The binder covers a surface of strands, loops and short helical stretches on its target, a GFA family protein from Parvibaculaceae. Aromatic side chains and a cluster of cysteines share this surface with several acidic residues and lysines. The binder is a helical minibinder of 79 residues.

Target sequence: MTGDITGGCSCGAVRYSIATGKLNSGICHCSDCQRSSGAPFVVWVGIEPSRFTLLQGTITEFASSKWARRGFCAACGSTLTYRLADDETEINIAGGSLDTPDVAPPAFQIFPKDRPAFMNGFDDHLPVKDVEAYFNGLRER

Starting binder sequence: QLPPFTAEDEAQLLRYARHPEGLELAAAYLRRHGIPADLDSAKGIRAAILRMTPEQKRELLDLMNTTTSAEREEIVRQN

Backbone model:
């Protein structure tokens, strides 16, 4: 049996685990997800709620619509969860909050027409930064 | 002739209907077509989708796939 998947917020106040099983991972491009996260999309990893365990801290929720609840870390603002208030069959975990995001590669997308045009061929067209040269430049300033 | 509406198409439609912009568009569709549903309930909207004809499901899925947020807001405003 493979080990549980772990994750949390940027500041470390919230930590969670996800029990072994299928990960229903997809991308949402809609404008609400973009505004809510400040990113050009969100990866949502769908799981049964019984597999989600808070190890540390609490997730603060707000009603983003009459149906939906978005969870975040109140200390640092990290986007963590998305769920429907009246649906106990699925909770969505922000894939970027996983310690190892690559365990949950997206298999589908929704609202593709909201994808920003700069995301077309994004990985193929952006240079890989030389991190050492970059930081050396900052230190010389 | 339209391609058959598959189980995978239905799964995709229901993925949209877990998200607020998808629920808004689905609710507007249900209102426009006089399909009874509890529109304040995501469970109610999703159940109503499952009762739709394959042609209606295809039309709604196509709307989800081909519209921008601004276009969906306009559809919702009009319905």
């Amino acid at each position: 049996m493979t080990g549980d998947i772990t994750g949390g917020c940027s500041c470390g106040a919230v930590r969670y685990s996800i029990a072994t099983g299928k990960l229903n991972s997809g991308i949402c491009h809609c404008s609400d997800c973009q505004r809510s996260s400040g990113a050009p999309f969100v990866v949502w990893v769908g799981i049964e709620p019984s597999r989600f365990t808070l190890l540390q801290g609490t997730i603060t929720e707000f009603a983003s619509s009459k149906w939906a609840r978005r969870g975040f870390c109140a200390a640092c603002g990290s986007t963590l969860t998305y769920r429907l208030a009246d649906d106990e069959t699925e909770i969505n975990i922000a894939g970027g909050s996983l310690d190892t995001p690559d365990v949950a590669p997206p298999a589908f997308q929704i609202f593709p027409k909201d994808r920003p045009a700069f995301m077309n061929g994004f990985d193929d067209h952006l240079p890989v930064k030389d991190v050492e040269a970059y930081f050396n430049g900052l230190r010389e300033r | 002739q339209l391609p058959p509406f598959t189980a995978e198409d239905e799964a995709q439609l229901l993925r949209y209907a877990r998200h607020p912009e998808g629920l808004e568009l689905a609710a507007a569709y249900l209102r426009r077509h006089g399909i009874p549903a509890d529109l304040d309930s995501a469970k109610g909207i999703r159940a109503a989708i499952l009762r739709m004809t394959p042609e209606q499901k295809r039309e709604l899925l196509d709307l989800m796939n081909t519209t921008t947020s601004a276009e969906r807001e306009e559809i919702v405003r009009q319905n």

Every structure and outcome here reflects how a predictive model sees the interface, and none is measured. Each round makes one substitution in the parent, the best design so far. Residues belong to the binder unless marked as the target's.

## Round 1: E21->Q

E21->Q is predicted to be neutral. In helix 2, E21 rests against target C30 and F111 and hydrogen-bonds to target S31 and the backbone of target S31 and D32, but lies near the like charge of target D114. Glutamine removes that repulsion and loses the backbone bonds, while S69 gains hydrogen bonds nearby. These effects may cancel, and the parent stays.

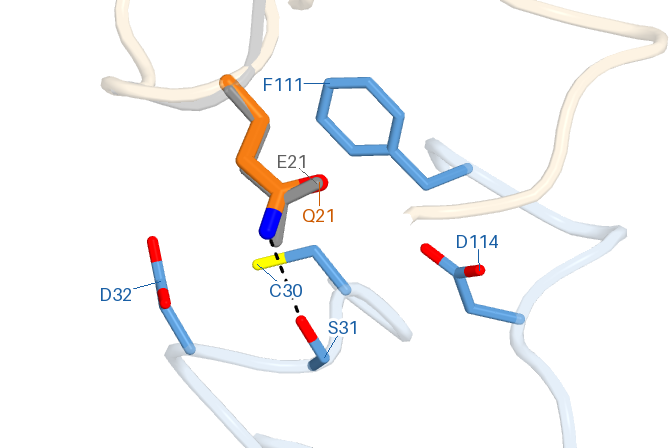
E21->Q, with the old side chain in gray, the new one in orange, and target C30, S31, D32, F111 and D114 in blue. Each close-up shows one of several predicted models, with close polar atoms joined by dashes; only those that persist from model to model count as bonds in the text.

## Round 2: Y29->F

Y29->F leaves computed binding about the same and is not kept. Neither ring makes steady contact with the target from this helix 2 position, so the hydroxyl has no evident interface role.

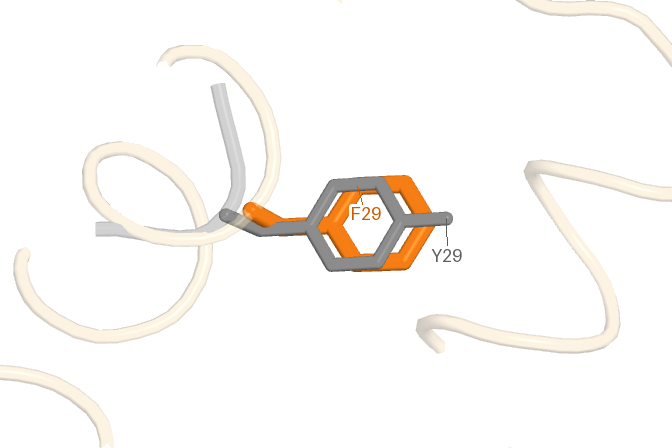
Y29->F, with no target residue near enough to draw.

## Round 3: G22->Y

G22->Y is strongly disfavored by the calculation. The glycine, in helix 2, only grazes target F111, and the variant cannot be placed reliably on the target. There may be no room for a large ring here.

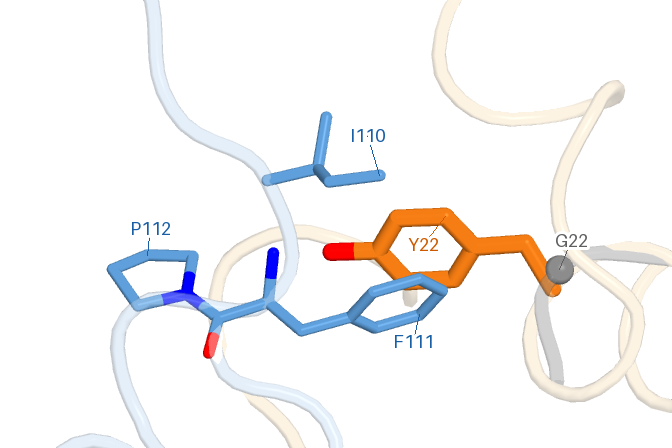
G22->Y laid onto the parent's pose, beside target I110, F111 and P112.

## Round 4: T68->V

With T68->V, the modelled interaction is essentially unchanged. This loop residue leans on target K113 either way, which suggests that the shared branched shape is enough. Threonine stays.

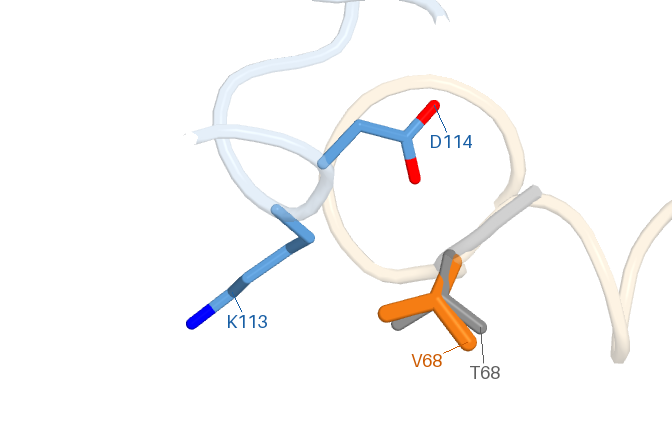
T68->V beside target K113 and D114.

## Round 5: T66->E

The calculation is indifferent to T66->E. Both side chains merely brush target K113 from helix 4, and the added charge forms no salt bridge. The parent is retained.

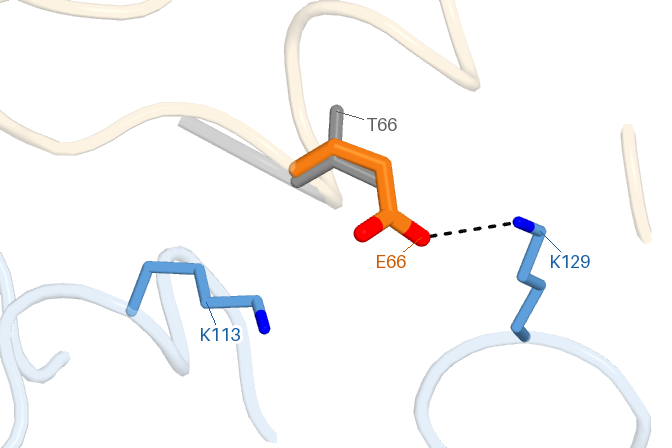
T66->E with target K113 and K129.

## Round 6: T67->E

Computed binding goes down with T67->E. The loop threonine makes glancing contact with target K113 and D114, and the variant's binding pose is uncertain. Repulsion from target D114 or a disturbed loop is possible, but the contacts do not settle it.

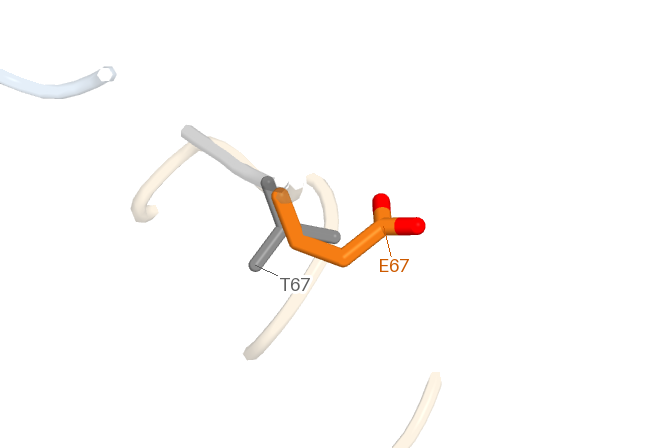
T67->E, with no target residue in drawing range.

## Round 7: H19->M

H19->M is predicted to be strongly beneficial and becomes the parent. From the loop between helices 1 and 2, histidine contacts target C28, C30, C33, Y82, I110 and F111. Methionine keeps only target C28, Y82 and F111, and hydrogen bonds from Y16 to the target F111 backbone and from R18 to target T89 disappear. These losses do not explain the gain. Perhaps the rigid imidazole ring fits this pocket poorly.

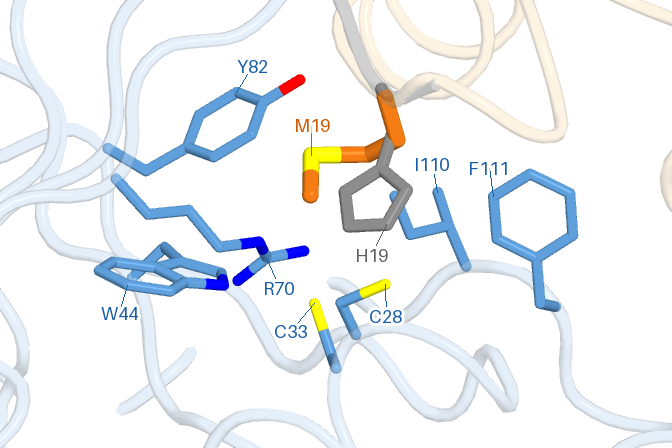
H19->M among target C28, C33, W44, R70, Y82, I110 and F111.

## Round 8: N65->E

The modelled interaction gets stronger with N65->E, which is carried forward. Both residues, in helix 4, only skim target P112 and K113, although Y16 regains its hydrogen bond to the target F111 backbone. That bond or longer-range attraction to target K113 may contribute.

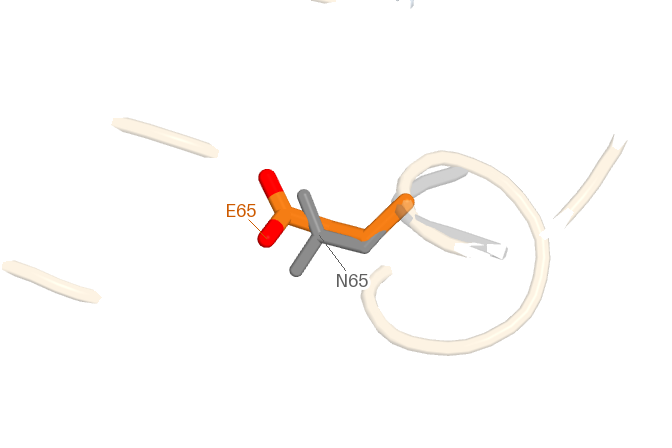
N65->E, with no target residue close enough to show.

## Round 9: E21->Q

In the parent carrying M19 and E65, E21->Q makes little difference to computed binding and is dropped. Glutamine keeps the hydrogen bond to target S31 and the contact with target F111, and rests on target D32 instead of C30. Relief from charge repulsion may again offset the lost backbone bonds.

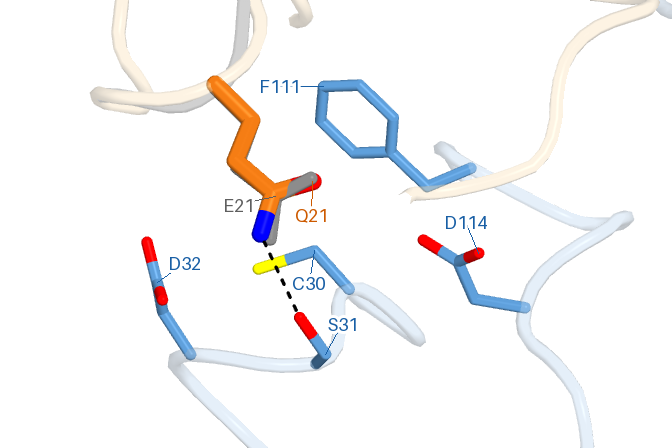
E21->Q near target S31, D32, F111 and D114, with the parent laid onto the new pose.

## Round 10: I45->Q

I45->Q is predicted to be neutral. Isoleucine in helix 3 lies against target W67, which glutamine hardly reaches. That contact seems dispensable, perhaps because L23, E24 and A42 also meet this tryptophan. Isoleucine stays.

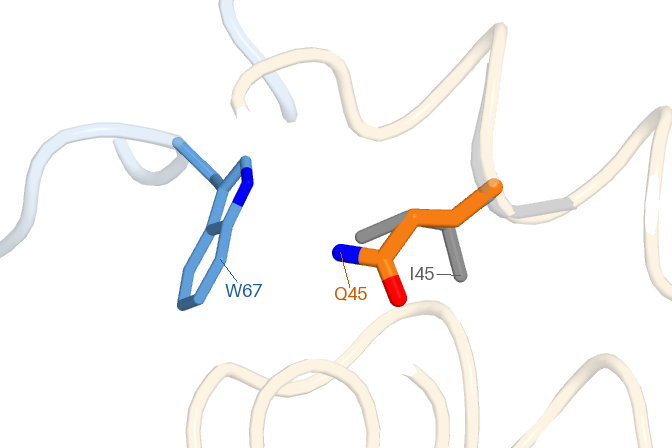
I45->Q beside target W67, with the parent laid onto the new pose.

## Round 11: S41->K

The calculation disfavors S41->K. The loop serine hydrogen-bonds to target D86, whereas lysine lies against it without forming a salt bridge. A long, charged side chain may fit this loop badly, even beside an opposite charge.

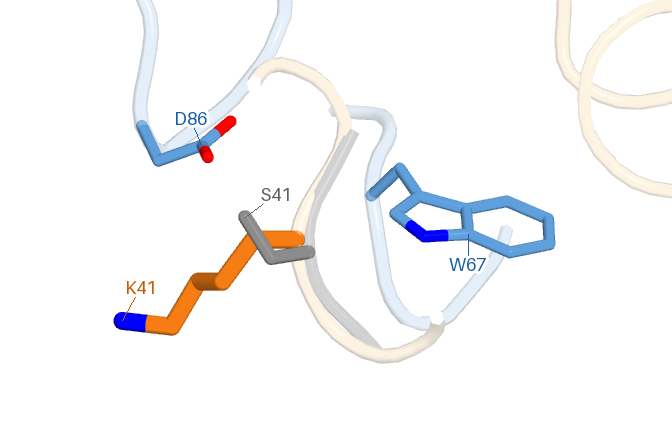
S41->K with target W67 and D86.

## Round 12: Y16->V

Y16->V is predicted to be deleterious. From helix 1, tyrosine presses against target I110 and F111 and hydrogen-bonds to the latter's backbone. Valine still meets both but cannot make that bond. The missing hydroxyl, the smaller surface or both probably account for the cost.

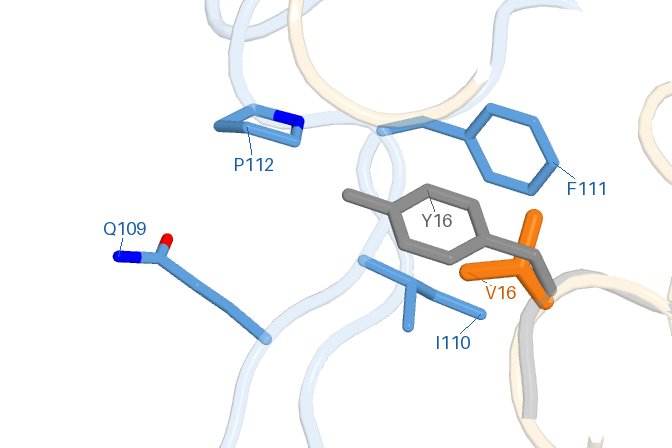
Y16->V beside target Q109, I110, F111 and P112.

## Round 13: E24->W

Computed binding holds steady with E24->W. Glutamate in helix 2 already touches target W67, and tryptophan adds contact with target K66. The extra bulk brings no evident benefit and is not kept.

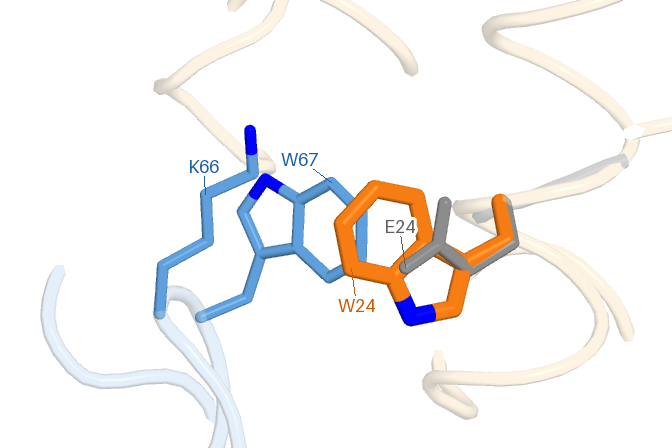
E24->W with target K66 and W67.

## Round 14: M19->D

M19->D is neither favored nor disfavored by the calculation, so methionine stays. Aspartate keeps contact with target F111 and trades target C28 and Y82 for C30 and I110. Elsewhere, R46 gains a salt bridge to target D87, and M64 meets target F111 as E21 leaves it. These shifts may compensate, or the gain in round 7 may owe more to removing histidine than to adding hydrophobicity.

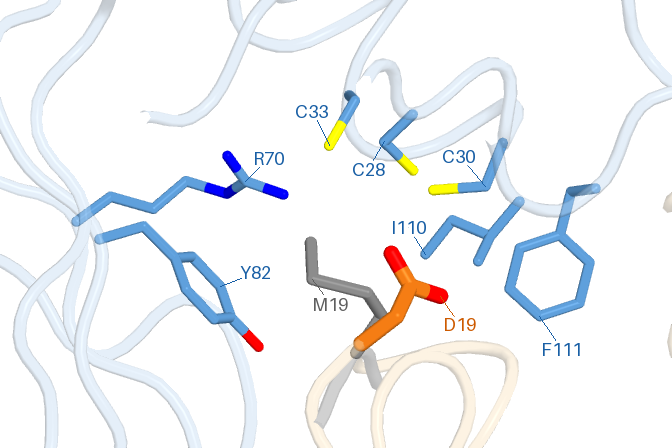
M19->D among target C28, C30, C33, R70, Y82, I110 and F111.

## Round 15: S41->N

S41->N leaves the modelled interaction about as strong, and serine stays. Asparagine loses the hydrogen bond to target D86 and only brushes that residue and target W67. Lysine's penalty therefore seems to come from its length or charge more than from the lost bond.

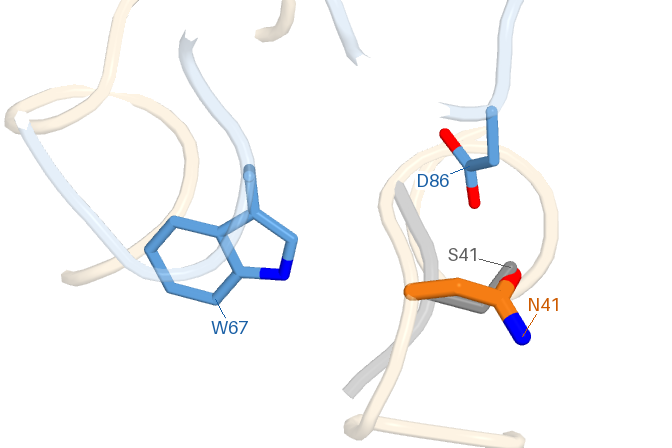
S41->N near target W67 and D86, with the parent laid onto the new pose.

## Round 16: R72->V

With R72->V, computed binding goes down sharply. Arginine reaches from helix 5 to lie on target F111 and form a salt bridge with target D114, while valine makes no lasting contact. E21 also loses its hydrogen bonds to target S31. New polar contacts from R46 and S69 do not make up the difference, suggesting that arginine's reach and charge anchor this region.

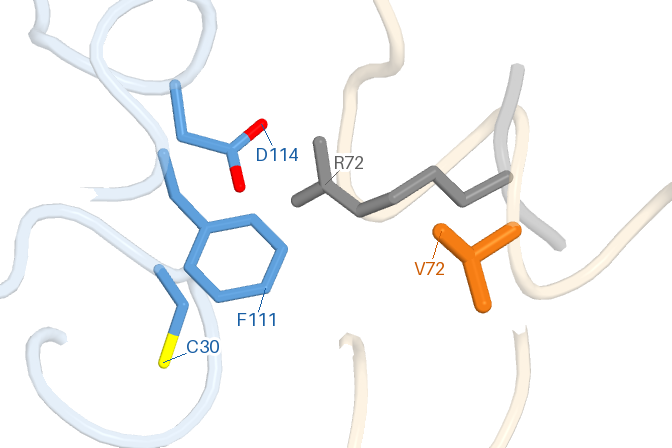
R72->V with target C30, F111 and D114.

## Round 17: P20->S

P20->S is favored by the calculation and joins the parent. At the start of helix 2, proline rests against target S65 and Y82. Serine hydrogen-bonds to target S65 and, through its backbone, to target Y82. It offers a hydroxyl and a backbone NH that proline lacks, which plausibly suits these hydroxyl-bearing partners.

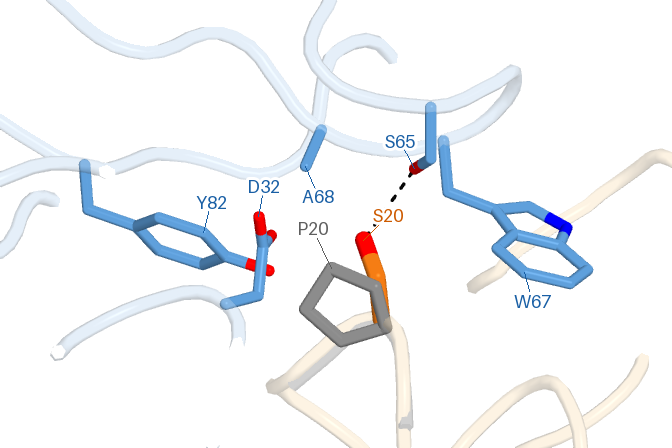
P20->S among target D32, S65, W67, A68 and Y82.

## Round 18: E21->Q

Next to the new S20, E21->Q is predicted to be neutral. Glutamine hydrogen-bonds to target S31 and D32 and still touches target F111, but gives up glutamate's backbone bonds and its contact with target C30. One set of polar contacts apparently replaces another, and glutamate stays.

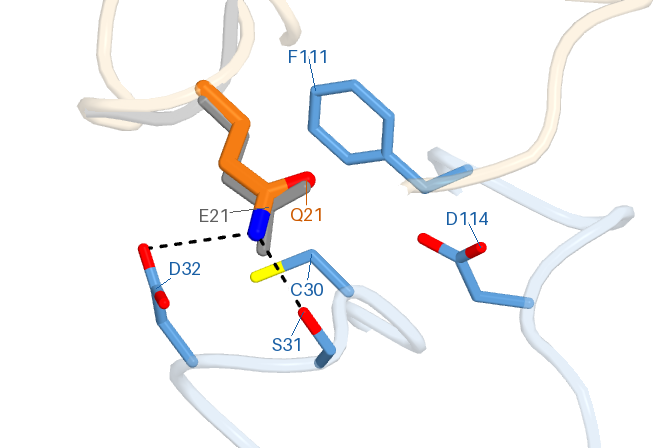
E21->Q with target C30, S31, D32, F111 and D114.

## What the predictions favor

The best design carries H19->M, N65->E and P20->S. Its computed binding is far stronger than that of the starting design, and its interface is predicted with confidence.

Final binder sequence: QLPPFTAEDEAQLLRYARMSEGLELAAAYLRRHGIPADLDSAKGIRAAILRMTPEQKRELLDLMETTTSAEREEIVRQN

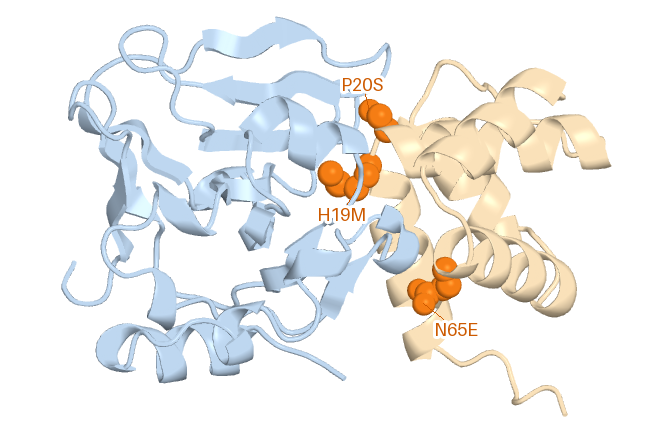
The final complex, with the target in pale blue, the binder in pale orange, and the side chains changed by H19->M, P20->S and N65->E as orange spheres.

The predictions favor a binder that surrounds target F111 and pairs with the polar groups nearby. They prefer tyrosine to valine at position 16, where it supplies a ring and a hydrogen bond, and a long, positive arginine at 72, facing target D114. At 19, methionine is much preferred to histidine, and aspartate does about as well as methionine. A small hydrogen-bonding serine is favored at 20, and glutamate at 65 for less certain reasons.

Position 21 accepts glutamate or glutamine, and 41 accepts a compact polar serine or asparagine. Around target W67, neither added bulk at 24 nor reduced contact at 45 shifts the prediction. R18 and D40 form salt bridges in both the starting and final designs, though their importance is untested. The calculation argues against a bulky ring at 22, lysine at 41, glutamate at 67, and shortening Y16 or R72 to valine.